# A minibinder against an N-acetyltransferase

The starting design is a 69-residue helical minibinder that lays its second helix across strands and loops of an N-acetyltransferase.

Target: MNQMVNPYDALVSYQQALNDKLINPDVCKLHTDLTVLFEDFGEEFRFTYALTEDGIVKGIVLFVRADPINGINCFSIGYAVTEAFQNQGIAKEIIEKSIDELRNGFKDLLPQFYVEAIISINNEASKKIALKIISDSPKETIDEYSGSPAYQFVRLIN

Starting binder: GLKETYEEVKARLQELFKEPSERKRFSRAVALMYRFFKAYDNDPDADEADYEEWKAELAALFDIAITLN

Here is the predicted structure of the unmutated complex.
Amino acid sequence: MNQMVNPYDALVSYQQALNDKLINPDVCKLHTDLTVLFEDFGEEFRFTYALTEDGIVKGIVLFVRADPINGINCFSIGYAVTEAFQNQGIAKEIIEKSIDELRNGFKDLLPQFYVEAIISINNEASKKIALKIISDSPKETIDEYSGSPAYQFVRLIN
Amino acid sequence: GLKETYEEVKARLQELFKEPSERKRFSRAVALMYRFFKAYDNDPDADEADYEEWKAELAALFDIAITLN
Repeated sequence: MNQMVNPYDALVSYQQALNDKLINPDVCKLHTDLTVLFEDFGEEFRFTYALTEDGIVKGIVLFVRADPINGINCFSIGYAVTEAFQNQGIAKEIIEKSIDELRNGFKDLLPQFYVEAIISINNEASKKIALKIISDSPKETIDEYSGSPAYQFVRLIN
Repeated sequence: GLKETYEEVKARLQELFKEPSERKRFSRAVALMYRFFKAYDNDPDADEADYEEWKAELAALFDIAITLN
């Protein structure tokens, strides 16, 4: 069972936790406008990347473990952009930068991995972004936890 | 020295990532890798005693893998 959560709810909670000084995310190595928060739940983990300006979180990207695909390790992705910053290319920017950071963080220990997005058929905005950034050939599936129709977008990172 | 310790820990972490396997093992290896590289990047000149904790934690992960396998 992974630690994926609703990305918009996570964005709101992240902003509140940052305001209340309950988290201390680290500045990323490659893209210093991003921060990373690593959460260790014991048998599961979550990476949260955030683009922040003057204390305001513009958007986040979440990574959790997903089941391997064809014997290759996989991370499930979730993303959200704060309403005031939508339609400005920020989702694309954060997703690409955070994938760079995740790849860099593994160095040569994990030379390739998949990124997977499971997106409801009704979420047009997220589907548009995933089509551009992750895969133009998504697969129809059923969301394991909701039982609802979804698309699986998969991209190999190397 | 510290450089040799770093390379040893890194090589052992790489062994843990070679095969996609049991969910617990992968998640624990990722957590250890994150903490190790963060600590090393912040203080690459620390003496070997600072890294003995990492070696012990890594050995515990290998013991878990041997038991499961």

Binder Phe26, Val30, Ala31 and Tyr34 cover an aromatic patch formed by target Phe38, Phe45, Phe47 and Phe106. Nearby, binder Arg23, Arg28 and Lys38 pair with target Glu44, Asp40 and Asp26, respectively, while helix 1 leans on target Leu109.

All structures and binding outcomes here are predicted, not measured. Each variant is compared with its parent, the best design so far, and only an improvement is carried forward.

## S27A and Y34I

At first look, S27A with Y34I seems neutral for predicted binding. The binder gives up hydrogen bonds to target Asp26 and the Glu43 backbone, but Ala27 still meets target Phe45, and Ile34 still covers target Phe38 and Phe47. This suggests that those bonds are dispensable when the nonpolar contacts remain.

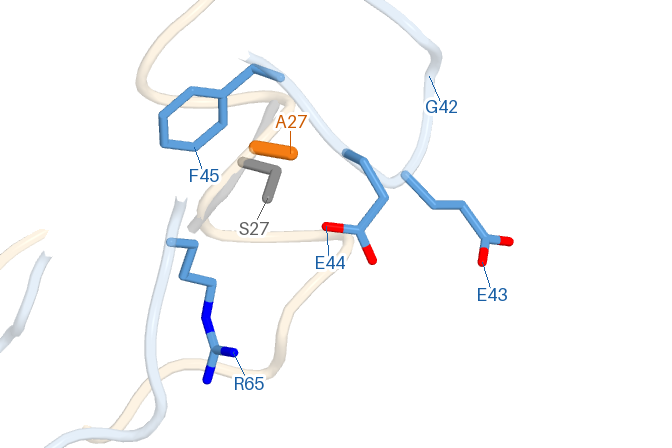
S27A beside target Glu43 and Phe45, with the old side chain gray, the new one orange and target residues blue. In every panel, a dashed line is a polar contact in that particular model; some don't hold up in repeat predictions, and the text doesn't count them.

## L13F and F17V

The L13F, F17V variant is predicted to engage the target far less strongly than the parent. Binder Phe13 adds contact with target Phe106, but position 17 trades target Phe106 and Leu109 for Leu110, and binder Met33 also loses Phe106. A ring at 13 apparently cannot substitute for one at 17.

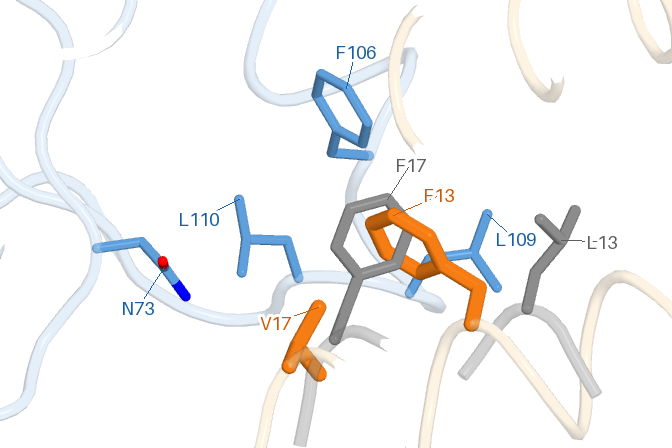
L13F and F17V near target Phe106, Leu109 and Leu110.

## V30I and Y34I

V30I with Y34I greatly weakens modelled binding. Binder position 30 loses target Phe47, the binder shifts, and its Phe17 leaves target Phe106 and Leu109. Since Y34I is tolerated alongside S27A, the extra methyl group at 30 is the likelier cause.

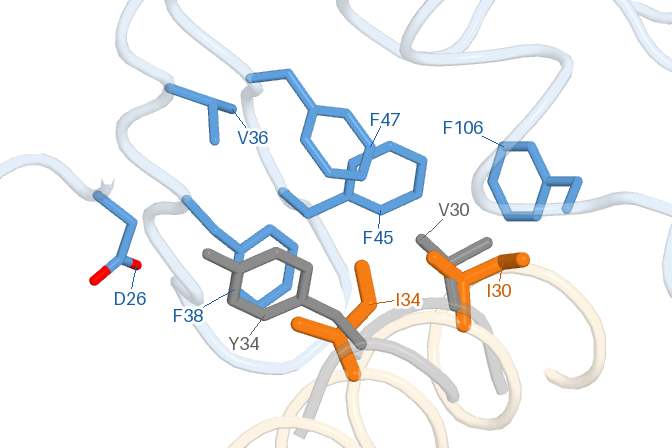
V30I and Y34I with target Phe38, Phe45, Phe47 and Phe106.

## F17W, R23Y and M33Y

For F17W, R23Y and M33Y, predicted binding is sharply down. In the parent, binder Phe17 and Met33 touch target Phe106 and Leu109, and binder Arg23 pairs with target Glu44. The variant cannot be placed reliably, so crowding and the missing charge are only possible explanations.

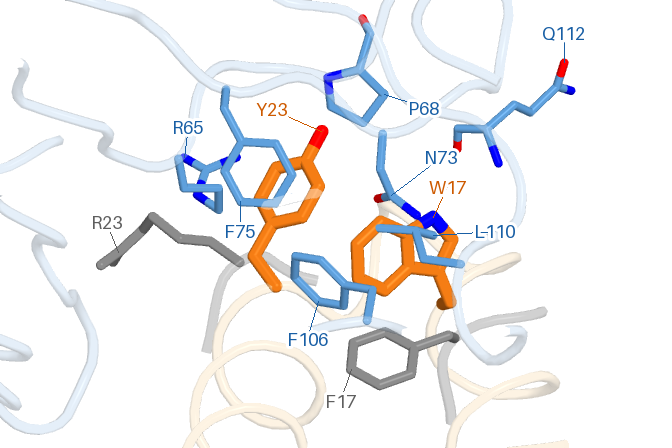
F17W and R23Y overlaid on the parent's pose, near target Arg65 and Phe106.

## Q14L and F37I

The modelled complex with Q14L and F37I is less tight than the parent's. Binder Leu14 keeps target Leu109 but cannot form glutamine's hydrogen bond to the target Asp108 backbone. Binder Ile37 loses the ring's contacts with target Lys107 and Leu109. Either loss could contribute.

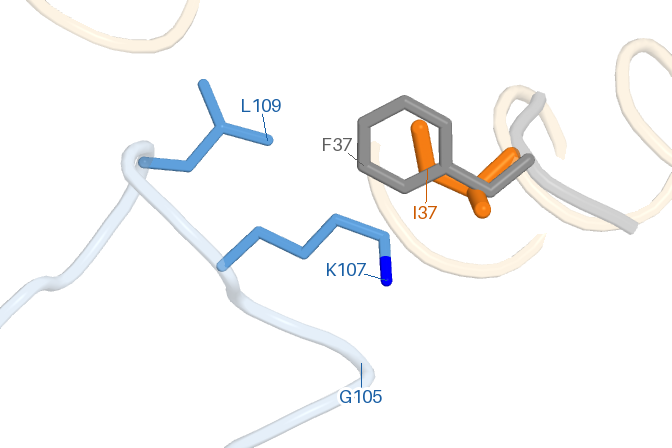
F37I beside target Gly105, Lys107 and Leu109.

## F26I and K38G

F26I with K38G seems to leave predicted binding about level. Binder position 26 loses target Phe45, Asn73 and Phe75, keeping Arg65, and glycine removes the salt bridge to target Asp26. The binder shifts, however, and its Ser27 gains hydrogen bonds to the backbone of target Gly42 and Glu44, which may compensate.

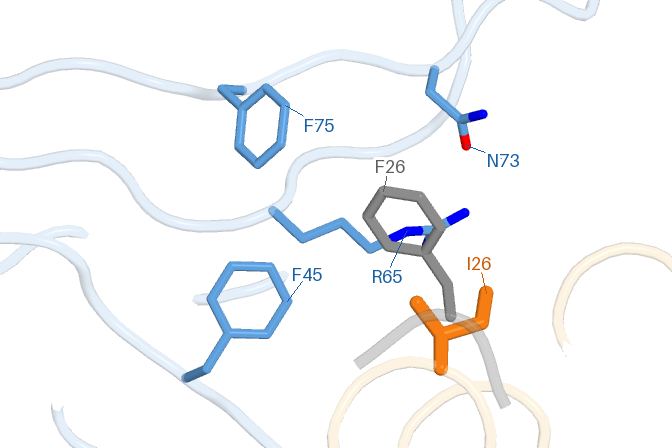
F26I among target Phe45, Arg65, Asn73 and Phe75.

## R28K and M33Q

The R28K, M33Q variant is expected to hold the target much less strongly than the parent. Binder position 28 exchanges its salt bridge with target Asp40 for a hydrogen bond to the Gly42 backbone. Binder Gln33 bonds to the target Gly105 backbone but sets a polar amide against Phe106 and Leu109. New hydrogen bonds apparently need not repay lost charge pairing and hydrophobic character.

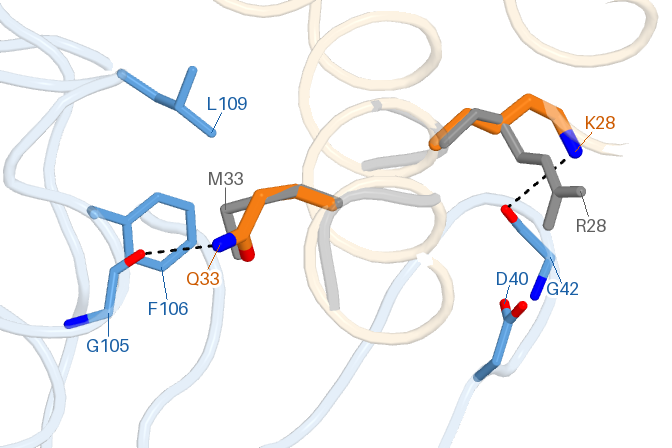
R28K and M33Q with target Asp40, Gly42, Gly105 and Phe106.

## K10H and K38D

K10H with K38D severely weakens predicted binding. The parent's lysines pair with target Asp108 and Asp26. No dependable arrangement emerges for the variant, though an aspartate at binder position 38 would plausibly repel target Asp26.

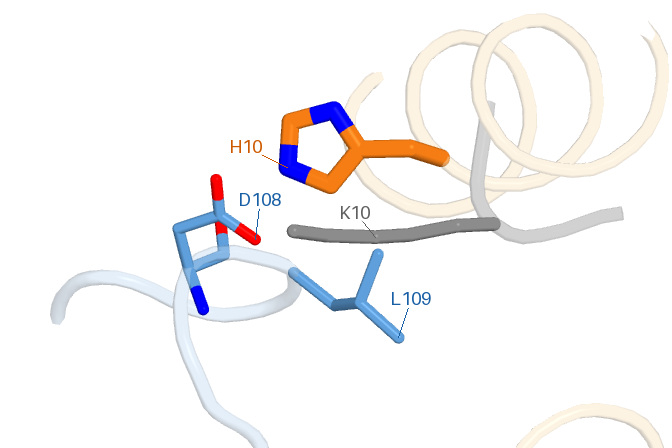
K10H superimposed on the parent's pose, beside target Asp108 and Leu109.

## Y6F, F17M and S27D

The computed call for Y6F, F17M and S27D is that binding is far down. In the parent, Tyr6 grazes target Lys107, Phe17 meets target Phe106, and Ser27 bonds to the target Glu43 backbone. The variant's placement is uncertain, but aspartate may be unwelcome beside that acidic loop.

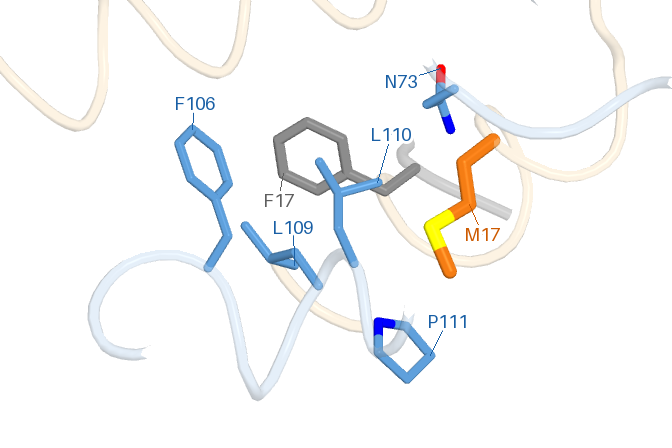
F17M near target Phe106, Leu109 and Leu110.

## P20H, F26D and Y34W

With P20H, F26D and Y34W, the complex is predicted to be far looser than the parent's. The original residues touch target Pro68, Phe45 and Phe38, respectively, and the new contacts cannot be assigned with confidence. Burying a charge at binder position 26 is one plausible cost.

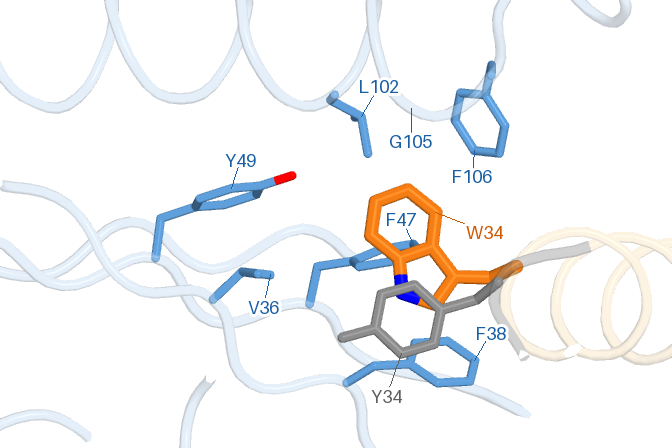
Y34W with target Phe38, Phe47 and Phe106.

## L13D, R28L and K38Y

Together, L13D, R28L and K38Y seem to hurt predicted binding badly. Binder Asp13 loses target Leu109, binder Leu28 cannot pair with target Asp40, and binder Tyr38 offers target Asp26 a hydrogen bond instead of a salt bridge. The binder also shifts, so the damage may be shared.

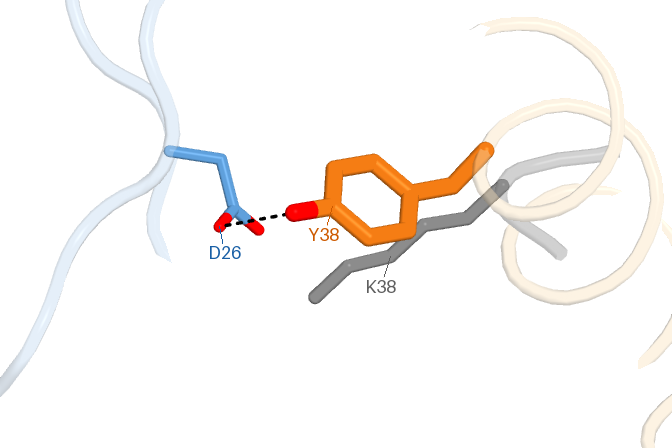
K38Y beside target Asp26.

## K24Y, S27F and V30I

The K24Y, S27F, V30I variant engages the target far more weakly than the parent in the prediction. Binder Tyr24 loses target Glu43, and binder Phe27 lacks serine's bond to that residue's backbone. Binder Ile30 keeps valine's partners this time, although its bulk may still strain the fit.

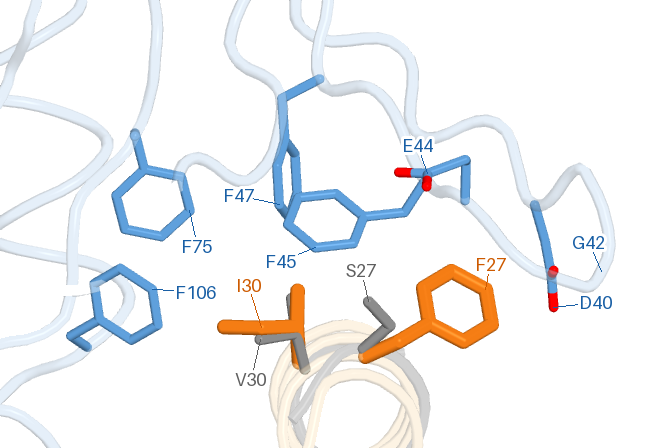
S27F and V30I near target Glu44, Phe45 and Phe47.

## L13Y and S27Y

L13Y with S27Y greatly reduces computed binding. Binder Tyr13 retains target Leu109, while binder Tyr27 swaps the bond to target Glu43 for bonds to Asp40 and the Gly42 backbone. These contacts do not explain the drop.

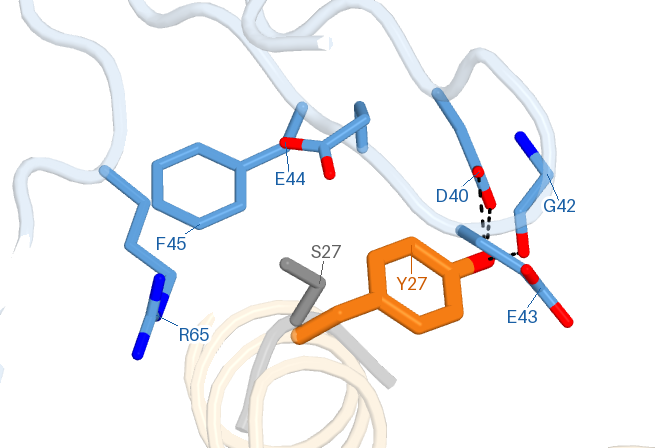
S27Y with target Asp40, Gly42 and Glu43.

## K10V and A65V

For K10V with A65V, predicted binding is up, and this variant becomes the parent. Binder Val10 gives up the salt bridge to target Asp108 and only brushes Leu109. Binder position 65, in helix 3, has no lasting target contact before or after. An unfavorable approach between binder Arg23 and target Arg65 disappears, which may help, but the replacements' own contacts offer no explanation.

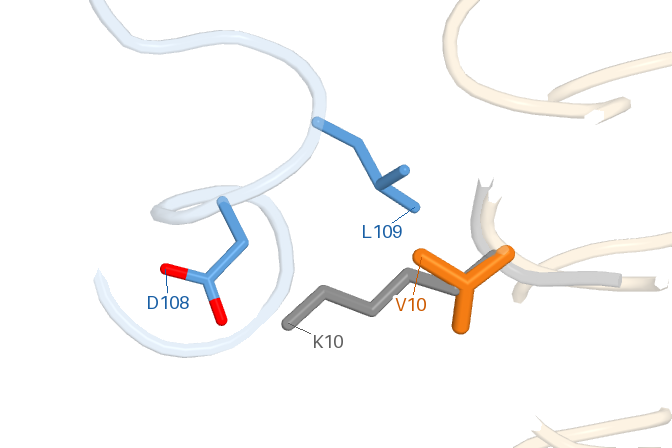
K10V beside target Asp108 and Leu109.

## S21N, A31S and F62W

The complex with S21N, A31S and F62W is modelled as much tighter than the parent's, and all three are carried forward. Binder loop position 21, which only skimmed target Arg65, now hydrogen-bonds to target Glu43. Binder Ser31 keeps alanine's contact with target Phe38 and adds a bond to Asp40, suiting a boundary between aromatic and acidic surface. Binder Trp62 reaches target Leu109 and bonds to its backbone, which phenylalanine's ring cannot do.

Elsewhere, binder Glu22 pairs with target Arg65, while helix 1 loses contacts. No single replacement can be credited.

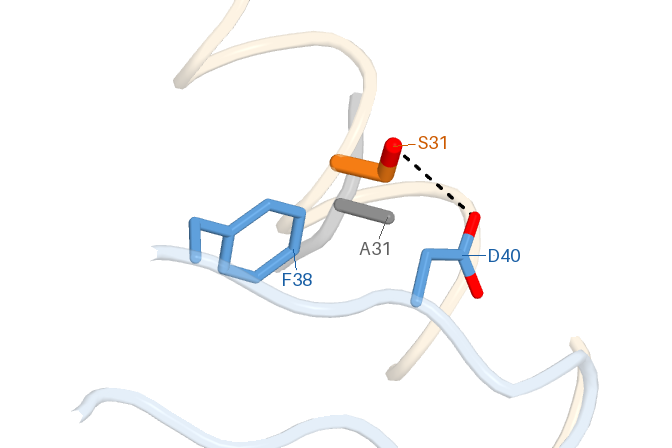
A31S beside target Phe38 and Asp40.

## E22S, S31T and A59I

E22S, S31T and A59I together seem neutral for predicted binding, so the parent stays. Binder Ser22 loses the salt bridge to target Arg65, and binder Thr31 touches target Asp40 without the hydrogen bond. Binder Ile59 gains contact with target Asp108 and binder Lys24 pairs with target Glu43, perhaps balancing the losses.

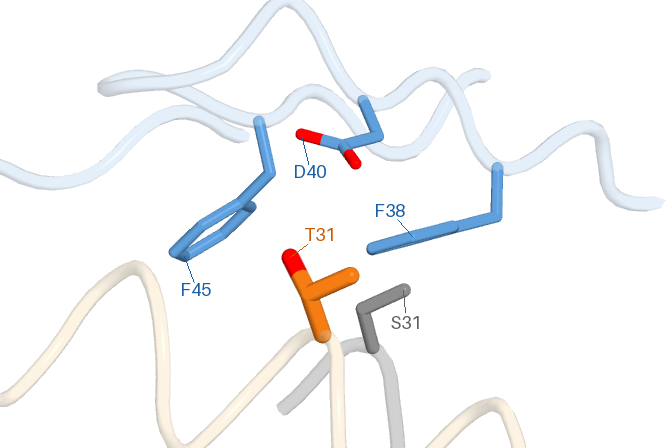
S31T with target Phe38, Asp40 and Phe45.

## The design with K10V, S21N, A31S, F62W and A65V

The best design overall, predicted to bind far better than the start: GLKETYEEVVARLQELFKEPNERKRFSRAVSLMYRFFKAYDNDPDADEADYEEWKAELAALWDIVITLN

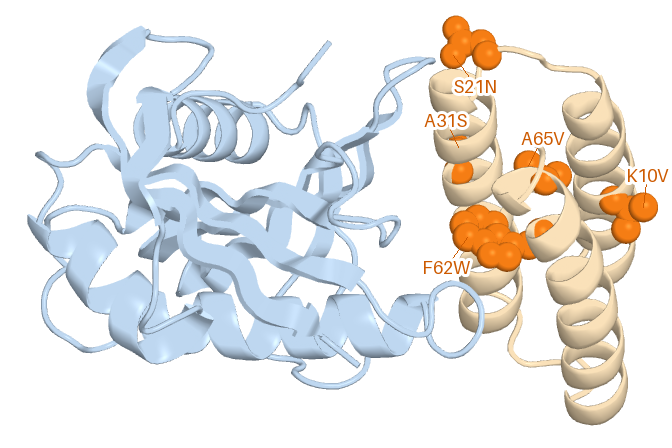
The final complex, with the target pale blue, the binder pale orange, and K10V, S21N, A31S, F62W and A65V as orange spheres.

The predictions favor an interface carried by helix 2, with a hydrophobic center. Binder Val30 and nonpolar bulk at 26 and 34 cover the target's phenylalanines, while binder Met33 and Phe37, joined by Trp62 from helix 3, surround target Leu109.

Around that center, they favor partners for the target's acidic residues: positive charges at binder 23 and 28, asparagine at 21, and small side chains at 27 and 31. Binder Lys38 suits target Asp26 but appears replaceable, and the salt bridge from binder position 10 is unnecessary.

They disfavor binder variants with aromatic rings at 27, isoleucine at 30, polar groups at 33, acids at 13, 26, 27 or 38, or replacements of Phe17. Each of these comes with other changes, so the cautions are inferences from combinations.